Mutations in a minibinder against a DUF3168 domain-containing protein

The starting design was an 88-residue, four-helix minibinder, modelled against the strands and loops of a DUF3168 domain-containing protein from Micrococcaceae. Structures and outcomes alike were computed: a model's assessment of each predicted interface, rather than an assay, settled every comparison.

Target sequence: MIKEHYDAVKALLPGTVRVHMWNVPADPVYPYVVLWGDLGEESSGGPDGDSLRDDPDVLSIRIRATYVGLNGDSMLIVARNARAALNRKTPVVAGWHPNPLRQAVLMDGQVDTDVTLTGGGNPTYAVDEFALVSHKL

Starting binder sequence: QRPPSIMDFFARLNEIAQGFPPEDRRAYREALSDFYRQLFNNAFSPSAQLDLLIDFFEALDERFGRRFRAFRRLLSRALDFLRRQRRQ

Structure prediction before any mutation:
């Protein structure tokens, strides 16, 4: 059910926002958002705590969004659009009741010195974390 | 046929690992937890995330691949996919 929750979070983002799930192409089109983060922690509330096998009734995910632009202004625009679509919004997953996403800023802005743009210079990125808690219906 | 995503590979790996013996399921969950800690503490840029994913899938293959053939086959596909992403 982790994948379905990630897909539902992606679905909140408007179609005009370019989104990648974890992996980004070597020559990406800027600006973009990459969704990544927690790969699964499921709780059945049972004493064994083995969420991989059990029928879990609570799912807790920390999803990070990395906003990337050619420069700080481009990055801030895509970040603003993504934040507006995600913060305090509730993803829809069949058979589950997710709580509204709660944003936390992890990194306000960083030049990515590992990447050199075609015209010279470096892209800028910022990172948010969104807490997602979901209960089985 | 759409291209696979990393989440598709994780969902399938988790499904196979649900069939592991209890000790191996626990070991797999511990490996995931350790990976999450590394990821959340160290891999903020997209290229760092990709490198850490490759390292993690290689570690999973080393630990579980010999014993669980379906798991190894899926890991090989995931690693081929990820390594191609680095070249593109």
């Amino acid at each position: 059910m982790i994948k379905e929750h990630y897909d539902a979070v992606k679905a909140l983002l408007p179609g005009t926002v370019r989104v990648h799930m974890w992996n980004v192409p070597a020559d990406p089109v800027y600006p973009y958002v990459v969704l990544w983060g927690d790969l699964g922690e499921e709780s059945s509330g049972g004493p064994d705590g083995d969420s991989l096998r059990d029928d879990p009734d609570v799912l807790s995910i920390r999803i990070r969004a990395t906003y990337v632009g050619l420069n700080g202004d481009s990055m801030l625009i895509v970040a603003r659009n993504a934040r507006a679509a995600l913060n305090r919004k509730t993803p829809v997953v069949a058979g589950w009741h997710p709580n509204p996403l709660r944003q936390a800023v992890l990194m306000d802005g960083q030049v990515d010195t590992d990447v050199t743009l075609t015209g010279g210079g470096n892209p800028t990125y910022a990172v948010d974390e969104f807490a997602l808690v979901s209960h089985k219906l | 046929q759409r291209p696979p995503s990393i989440m598709d590979f994780f969902a399938r790996l988790n499904e196979i690992a649900q069939g592991f013996p209890p000790e191996d399921r626990r070991a797999y969950r511990e490996a995931l937890s350790d990976f999450y800690r590394q990821l959340f503490n160290n891999a903020f840029s997209p290229s760092a995330q990709l490198d850490l994913l490759i390292d993690f899938f290689e570690a999973l293959d080393e630990r579980f691949g010999r014993r669980f053939r379906a798991f190894r086959r899926l890991l090989s596909r995931a690693l081929d996919f990820l390594r191609r992403q680095r070249r593109q």

Binder Ile6, Met7, Leu39 and Leu53 gathered around target Trp22, while binder Leu39 and Gln49 lay against target Trp36. Binder Phe10, Phe35 and Tyr36 covered the target's own Leu39, and binder Phe40 reached target Arg62 and Arg64. The binder loop carrying Phe44 and Ser45 rested on the target's strands, and helix 4 met target Asn23. Each mutant was made from, and compared with, the best design so far, called the reference.

Mutant 1. F44G was predicted to be unfavorable for binding. Phe44, in the loop between binder helices 2 and 3, had rested on target Met107 and Val127. With glycine, the binder could not be placed reliably. Removing the side chain probably cost hydrophobic contact and loosened the loop. The starting design remained the reference.

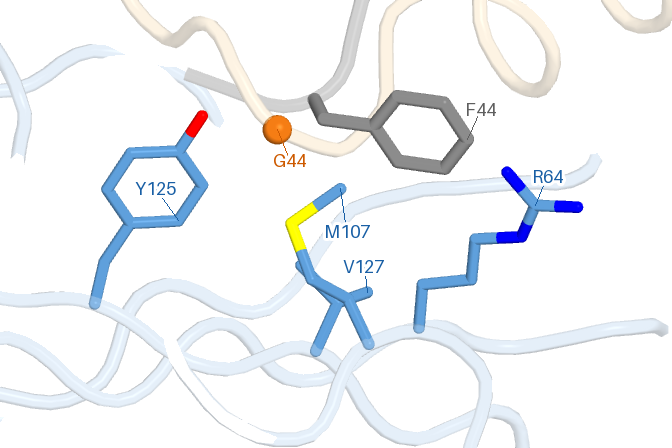
F44G laid onto the earlier design's pose, with the old side chain gray, the new residue orange, and target Arg64, Met107, Tyr125 and Val127 blue. These views use one predicted model apiece and draw its polar contacts as dashes; a bond that most other predictions lack is treated as absent in the text.

Mutant 2. Following D8E and Q85S, the binder was expected to hold the target more tightly. In helix 1, Glu8 stayed against target Lys3 but lacked the aspartate's salt bridge. In helix 4, Ser85 traded a hydrogen bond to target Asn23 for glancing contact with Asn23 through Ala26. Binder Arg87 gained packing and a hydrogen bond to the backbone of target Ala26, while binder Phe35 left target Leu39. The smaller serine may have let the tail approach, though neither mutation was tested alone. Both were kept.

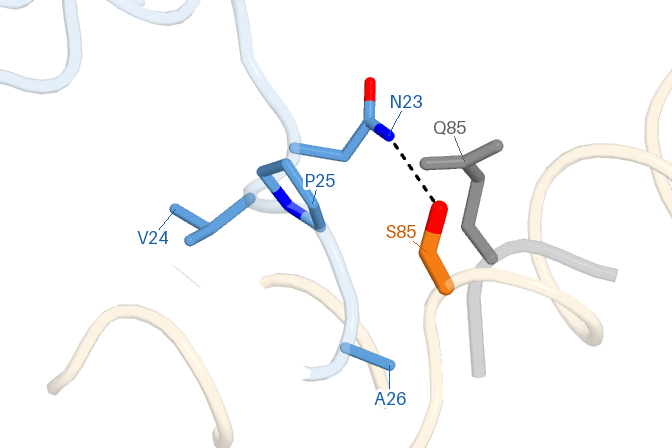
Q85S beside target Asn23, Val24, Pro25 and Ala26.

Mutant 3. Adding F44L made the predicted binding tighter. In the new reference, binder Phe44 only grazed target Tyr125, and leucine made similarly light contact with target Thr66, Tyr125 and Val127. Binder Gln49 gained a hydrogen bond to the backbone of target Trp22. A medium-sized hydrophobic side chain may have seated the loop better than either a ring or glycine. Leu44 was carried forward.

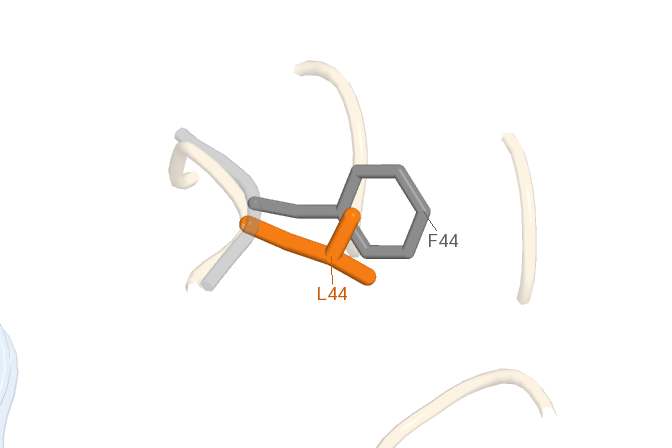
F44L in the binder loop, with no target residue near enough to be drawn.

Mutant 4. For the I6L and Y36L mutant, computed affinity stayed about level with the reference. Leu6 in helix 1 lay on target Trp22 as isoleucine had. Leu36 in helix 2 still touched target Leu39 but could not make the tyrosine's hydrogen bond to its backbone. Either that bond mattered little or the two changes offset each other. Neither was kept.

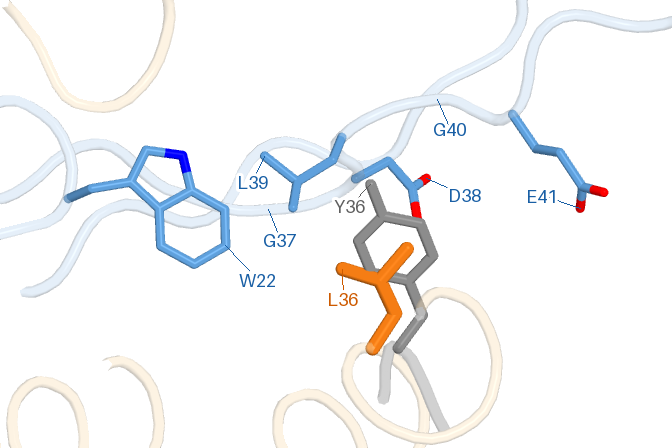
Y36L with target Trp22 and the loop from Gly37 to Glu41.

Mutant 5. Given L39P, the binder was expected to fall far short of the reference. Binder Leu39 had spanned target Trp22 and Trp36, and the mutant had no dependable pose. Proline lacks the amide hydrogen that a helix needs, so it probably distorted helix 2 as well as uncovering both rings. Leucine was retained.

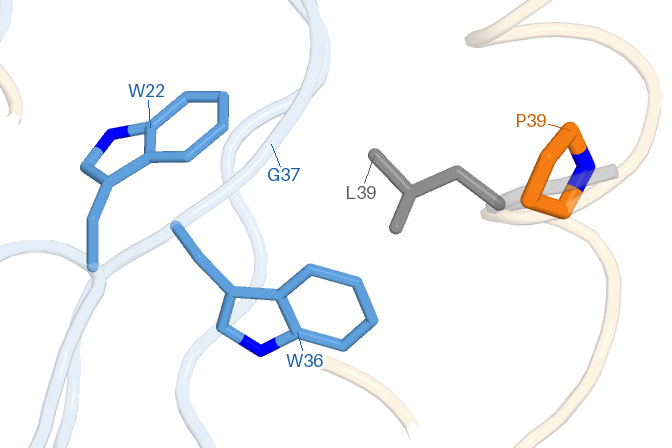
Binder mutation L39P near target Trp22, Trp36 and Gly37.

Mutant 6. Per the model, binding moved downward after L53A and R84K. Leu53 in helix 3 had leaned on target Trp22, whereas Arg84 in helix 4 had only brushed target Ala26. Neither replacement kept a steady contact. Lost cover on the tryptophan seemed the likelier cause, although the effects were not separated. Both mutations were dropped.

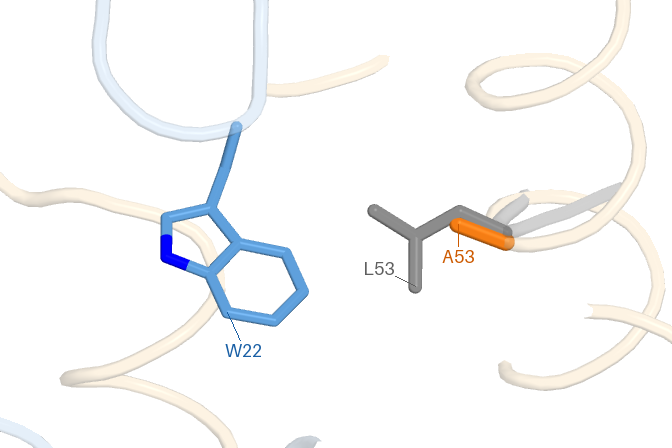
L53A next to target Trp22.

Mutant 7. L44Y was computed to be unfavorable for binding. Binder Leu44 had lightly touched target Thr66, Tyr125 and Val127, and tyrosine found no lasting partner. Together with the glycine and phenylalanine results, this suggested that the loop suited a nonpolar side chain of moderate bulk. Leu44 stayed.

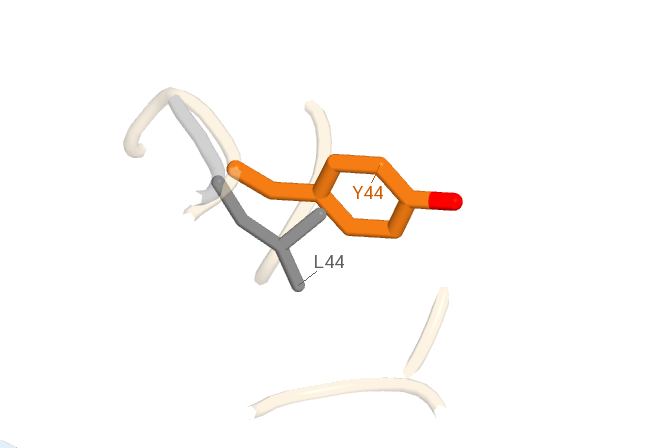
L44Y in the binder loop, with no target residue close enough to appear.

Mutant 8. Following M7E and P46L, the binder was predicted to bind far less tightly. Met7 in helix 1 had nestled among target Ile2, Lys3, Tyr6, Trp22 and Leu39, and Pro46 at the start of helix 3 had met target Thr66. The model gave no trustworthy placement for the mutant. A charge in a largely nonpolar pocket, an altered helix start, or both could have been responsible. The reference was unchanged.

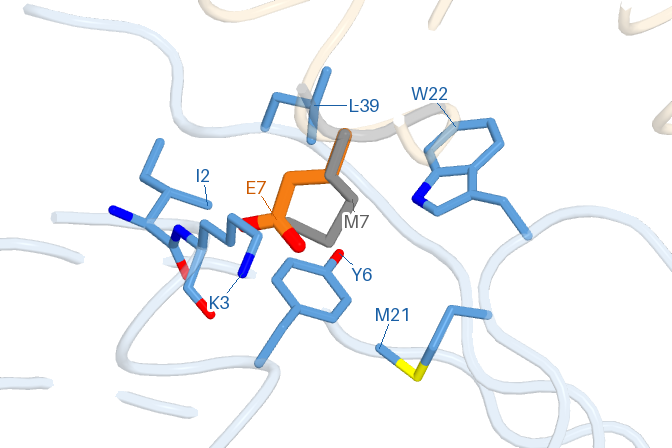
M7E laid onto the earlier design's pose, among target Ile2, Lys3, Tyr6, Met21, Trp22 and Leu39.

Mutant 9. Adding F40E made the modelled binding weaker. Phe40 in helix 2 had lain across target Gly37, Asp38, Arg62 and Arg64, with its backbone hydrogen-bonded to Arg64. Glutamate instead formed a salt bridge with Arg62. Binder Leu32 picked up target Leu39, but binder Leu39 lost target Trp22. The ion pair apparently could not replace the ring's broad contact, and the mutation was discarded.

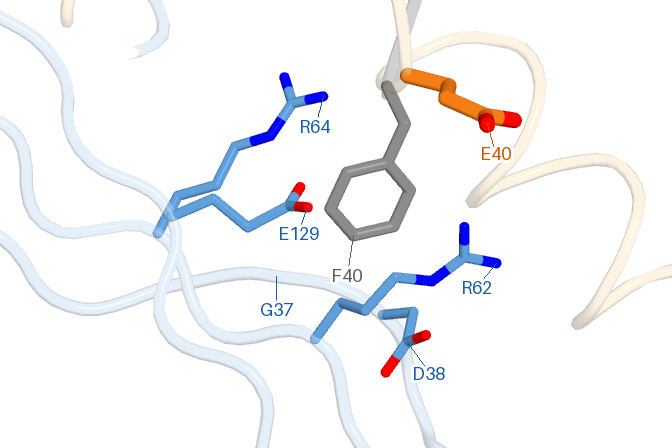
F40E with target Gly37, Asp38, Arg62, Arg64 and Glu129.

Mutant 10. For the Q49L mutant, predicted affinity rose sharply. Gln49 in helix 3 had touched target Trp36 and hydrogen-bonded to it and to the backbone of target Trp22. Leucine gave up those bonds and packed against both tryptophans. Binder Pro46 also gained target Tyr32 and Val34, although binder Gln18 left target Leu52. This aromatic patch appeared to reward a well-fitted nonpolar group over a polar amide. The mutant became the reference.

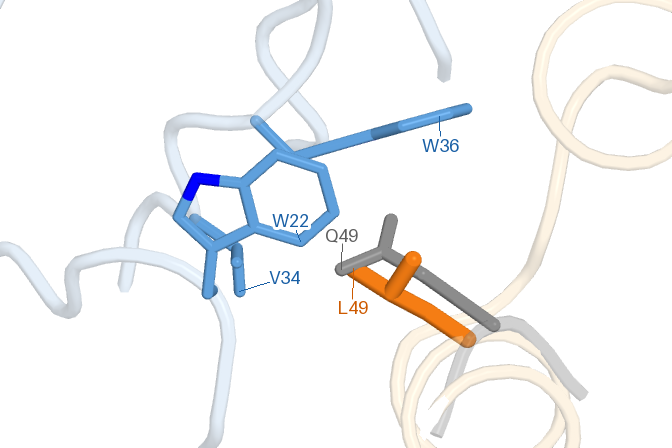
Q49L facing target Trp22, Val34 and Trp36.

Mutant 11. Given Q88G, the binder was expected to roughly equal the reference. Its last residue, Gln88, had made no steady contact, and glycine merely skimmed target Ala26 and Asp27, as fitted a position at the fringe of the interface. The mutation was not adopted.

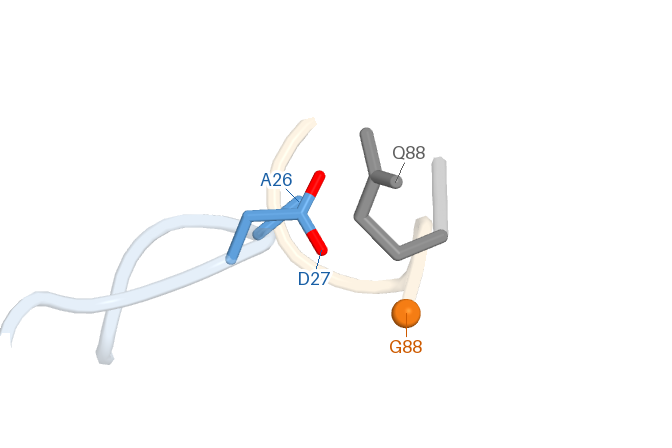
Q88G near target Ala26 and Asp27.

Mutant 12. Modelled binding moved downward after F40S and Q88W. Of the ring's contacts at binder position 40, serine kept only a faint touch on target Arg64, and position 88 remained unengaged. Binder Phe10 and Phe35 gained target Trp22, and binder Tyr36 gained target Asp38, but binder Met7, Asn42 and Pro46 lost target Ile2, Arg64 and Val34, respectively. The F40E result pointed to the missing ring as the likelier cause. Neither mutation was kept.

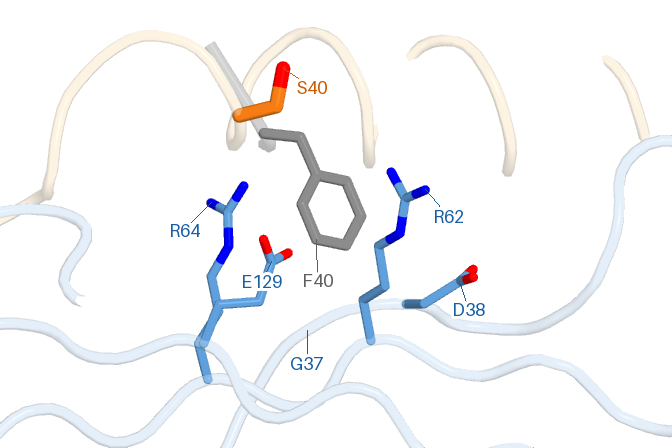
F40S with target Gly37, Asp38, Arg62, Arg64 and Glu129.

Mutant 13. F10Y was predicted to be about neutral for binding. Either ring at this helix 1 position covered target Leu39, so the added hydroxyl seemed to be tolerated. Binder Gln18 regained target Leu52 and binder Tyr36 hydrogen-bonded to the backbone of target Gly40, without a clear benefit. Phe10 stayed.

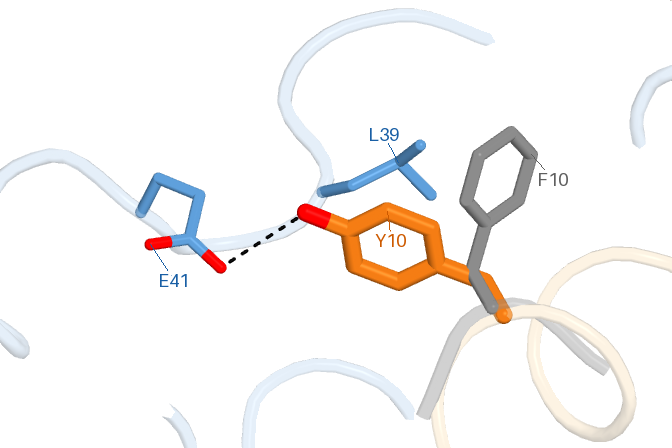
F10Y beside target Leu39 and Glu41.

Mutant 14. Following E8H and L49F, the binder was expected to bind much less tightly. Binder Glu8 had lain against target Lys3, and binder Leu49 against target Trp22 and Trp36. No reliable arrangement emerged for the mutant. Phenylalanine may have crowded the tryptophans, and histidine removed a negative charge beside the lysine, but their shares were unknown. Both were dropped.

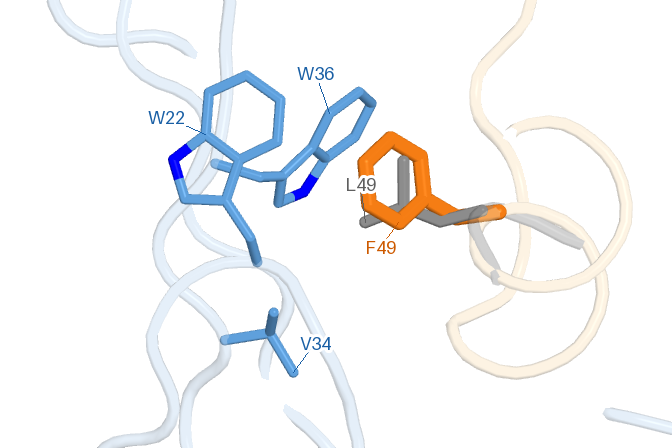
L49F facing target Trp22, Val34 and Trp36.

Mutant 15. Adding Y36F and S85W made the computed binding far weaker. Binder Tyr36 had by now rested on target Glu41, whereas Phe36 met target Trp22 and Gly37 through Leu39. Binder Trp85 replaced the serine's hydrogen bond to target Asn23 with packing along Asn23 through Pro25 and a main-chain hydrogen bond to Ala26. Binder Phe10 also gained target Trp22, and binder Gln18 target Leu52. These added contacts did not explain the large loss. The reference stood.

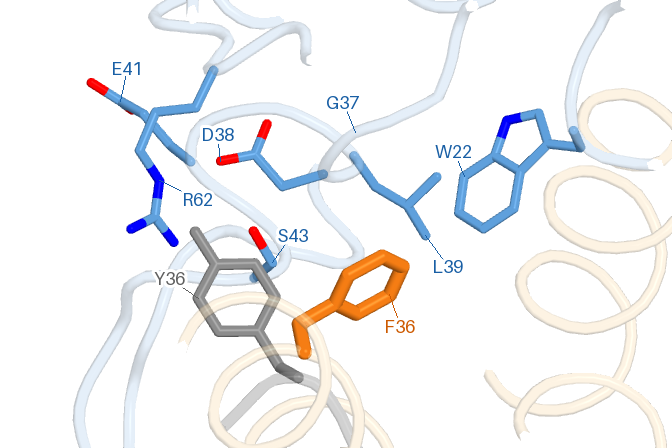
Y36F with target Trp22, Gly37, Asp38, Leu39, Glu41, Ser43 and Arg62.

Mutant 16. For the L49V mutant, predicted affinity fell steeply. Binder Val49 still touched target Trp22 and Trp36, so the contact partners alone did not account for the drop. Valine is shorter, beta-branched and less suited to a helix, and it may have filled the space poorly. Leu49 was retained.

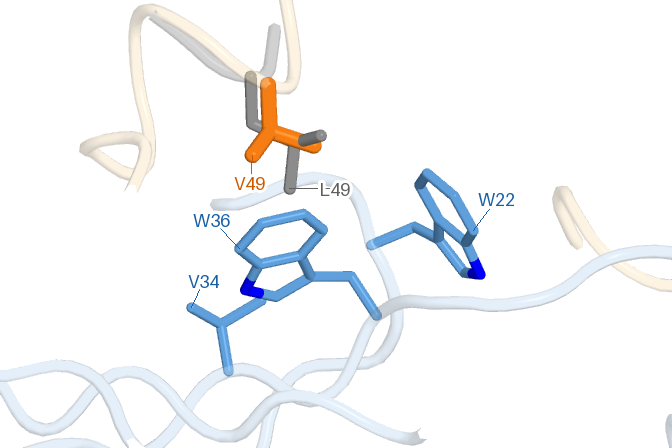
L49V facing target Trp22, Val34 and Trp36.

Mutant 17. Given A11L and Y36Q, the binder was expected to surpass the reference. Ala11 in helix 1 had lacked a steady partner, and leucine reached target Lys3, whose long side chain offers nonpolar surface. Binder Gln36 exchanged the tyrosine's contact with target Glu41 for packing on target Leu39 and hydrogen bonds to the backbone of Leu39 and Gly40. A flexible amide suits such a loop backbone, but either mutation could have supplied the gain. Both were carried forward.

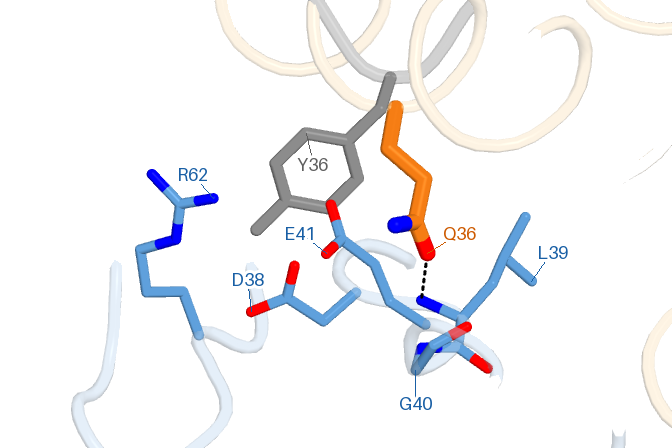
Y36Q with target Asp38, Leu39, Gly40, Glu41 and Arg62.

Mutant 18. Per the model, binding moved downward after F10L and A43G. Binder Leu10 only grazed target Leu39, which the ring had covered. Gly43 in the binder loop lost the alanine's contact with target Val127 and just brushed target Trp36. Binder Leu44 gained target Met107 and Val127, binder Gln36 traded packing on target Leu39 for a hydrogen bond to Asp38, and binder Asn42 lost its backbone bond to target Arg64. Thinner packing or a looser loop may have been the cause. Neither mutation was kept.

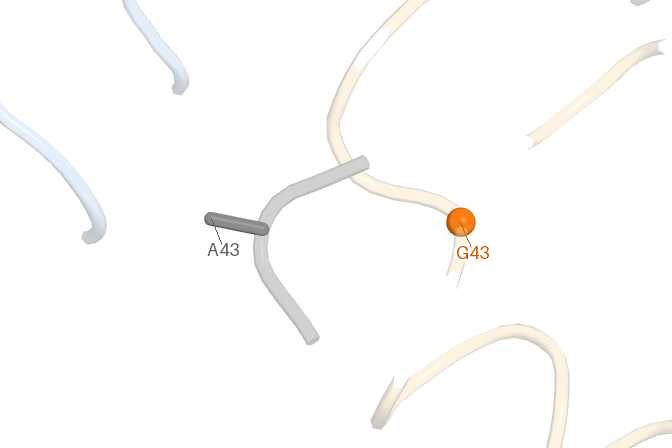
A43G with the old binder laid onto the new pose and no target residue near enough to be drawn.

The best design was mutant 17, which carried D8E, A11L, Y36Q, F44L, Q49L and Q85S. Its interface was modelled with confidence, and its predicted binding was far better than that of the starting design.

Final binder sequence: QRPPSIMEFFLRLNEIAQGFPPEDRRAYREALSDFQRQLFNNALSPSALLDLLIDFFEALDERFGRRFRAFRRLLSRALDFLRRSRRQ

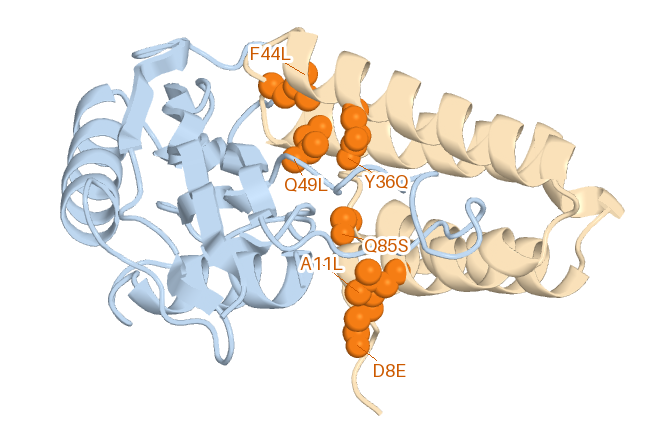
The final complex, with the target pale blue, the binder pale orange and the side chains that differ from the start shown as orange spheres.

The predictions favored a close nonpolar fit around target Trp22 and Trp36, supplied by binder Leu39, Leu49 and Leu53, with Met7 in the adjoining pocket. The clearest single gain came at binder position 49, where leucine did far better than glutamine or valine. Binder position 40 preferred phenylalanine across target Arg62 and Arg64, and position 44 preferred leucine to glycine or an aromatic ring. Either phenylalanine or tyrosine at binder position 10 served to cover target Leu39. Support for the remaining changes came only from paired mutations: binder Glu8 and Leu11 beside target Lys3, binder Gln36 along the backbone of target Leu39 and Gly40, and a small polar Ser85 by target Asn23.

The predictions argued against proline at binder position 39 and against exchanging the ring at 40 for a salt bridge. Less certainly, because each came with a second mutation, they disfavored a charge at binder position 7, smaller side chains at 10, 43 or 53, and more bulk at 46, 49 or 85. Overall, they favored side chains shaped to the target's aromatic center, with polar groups placed along the surrounding loops.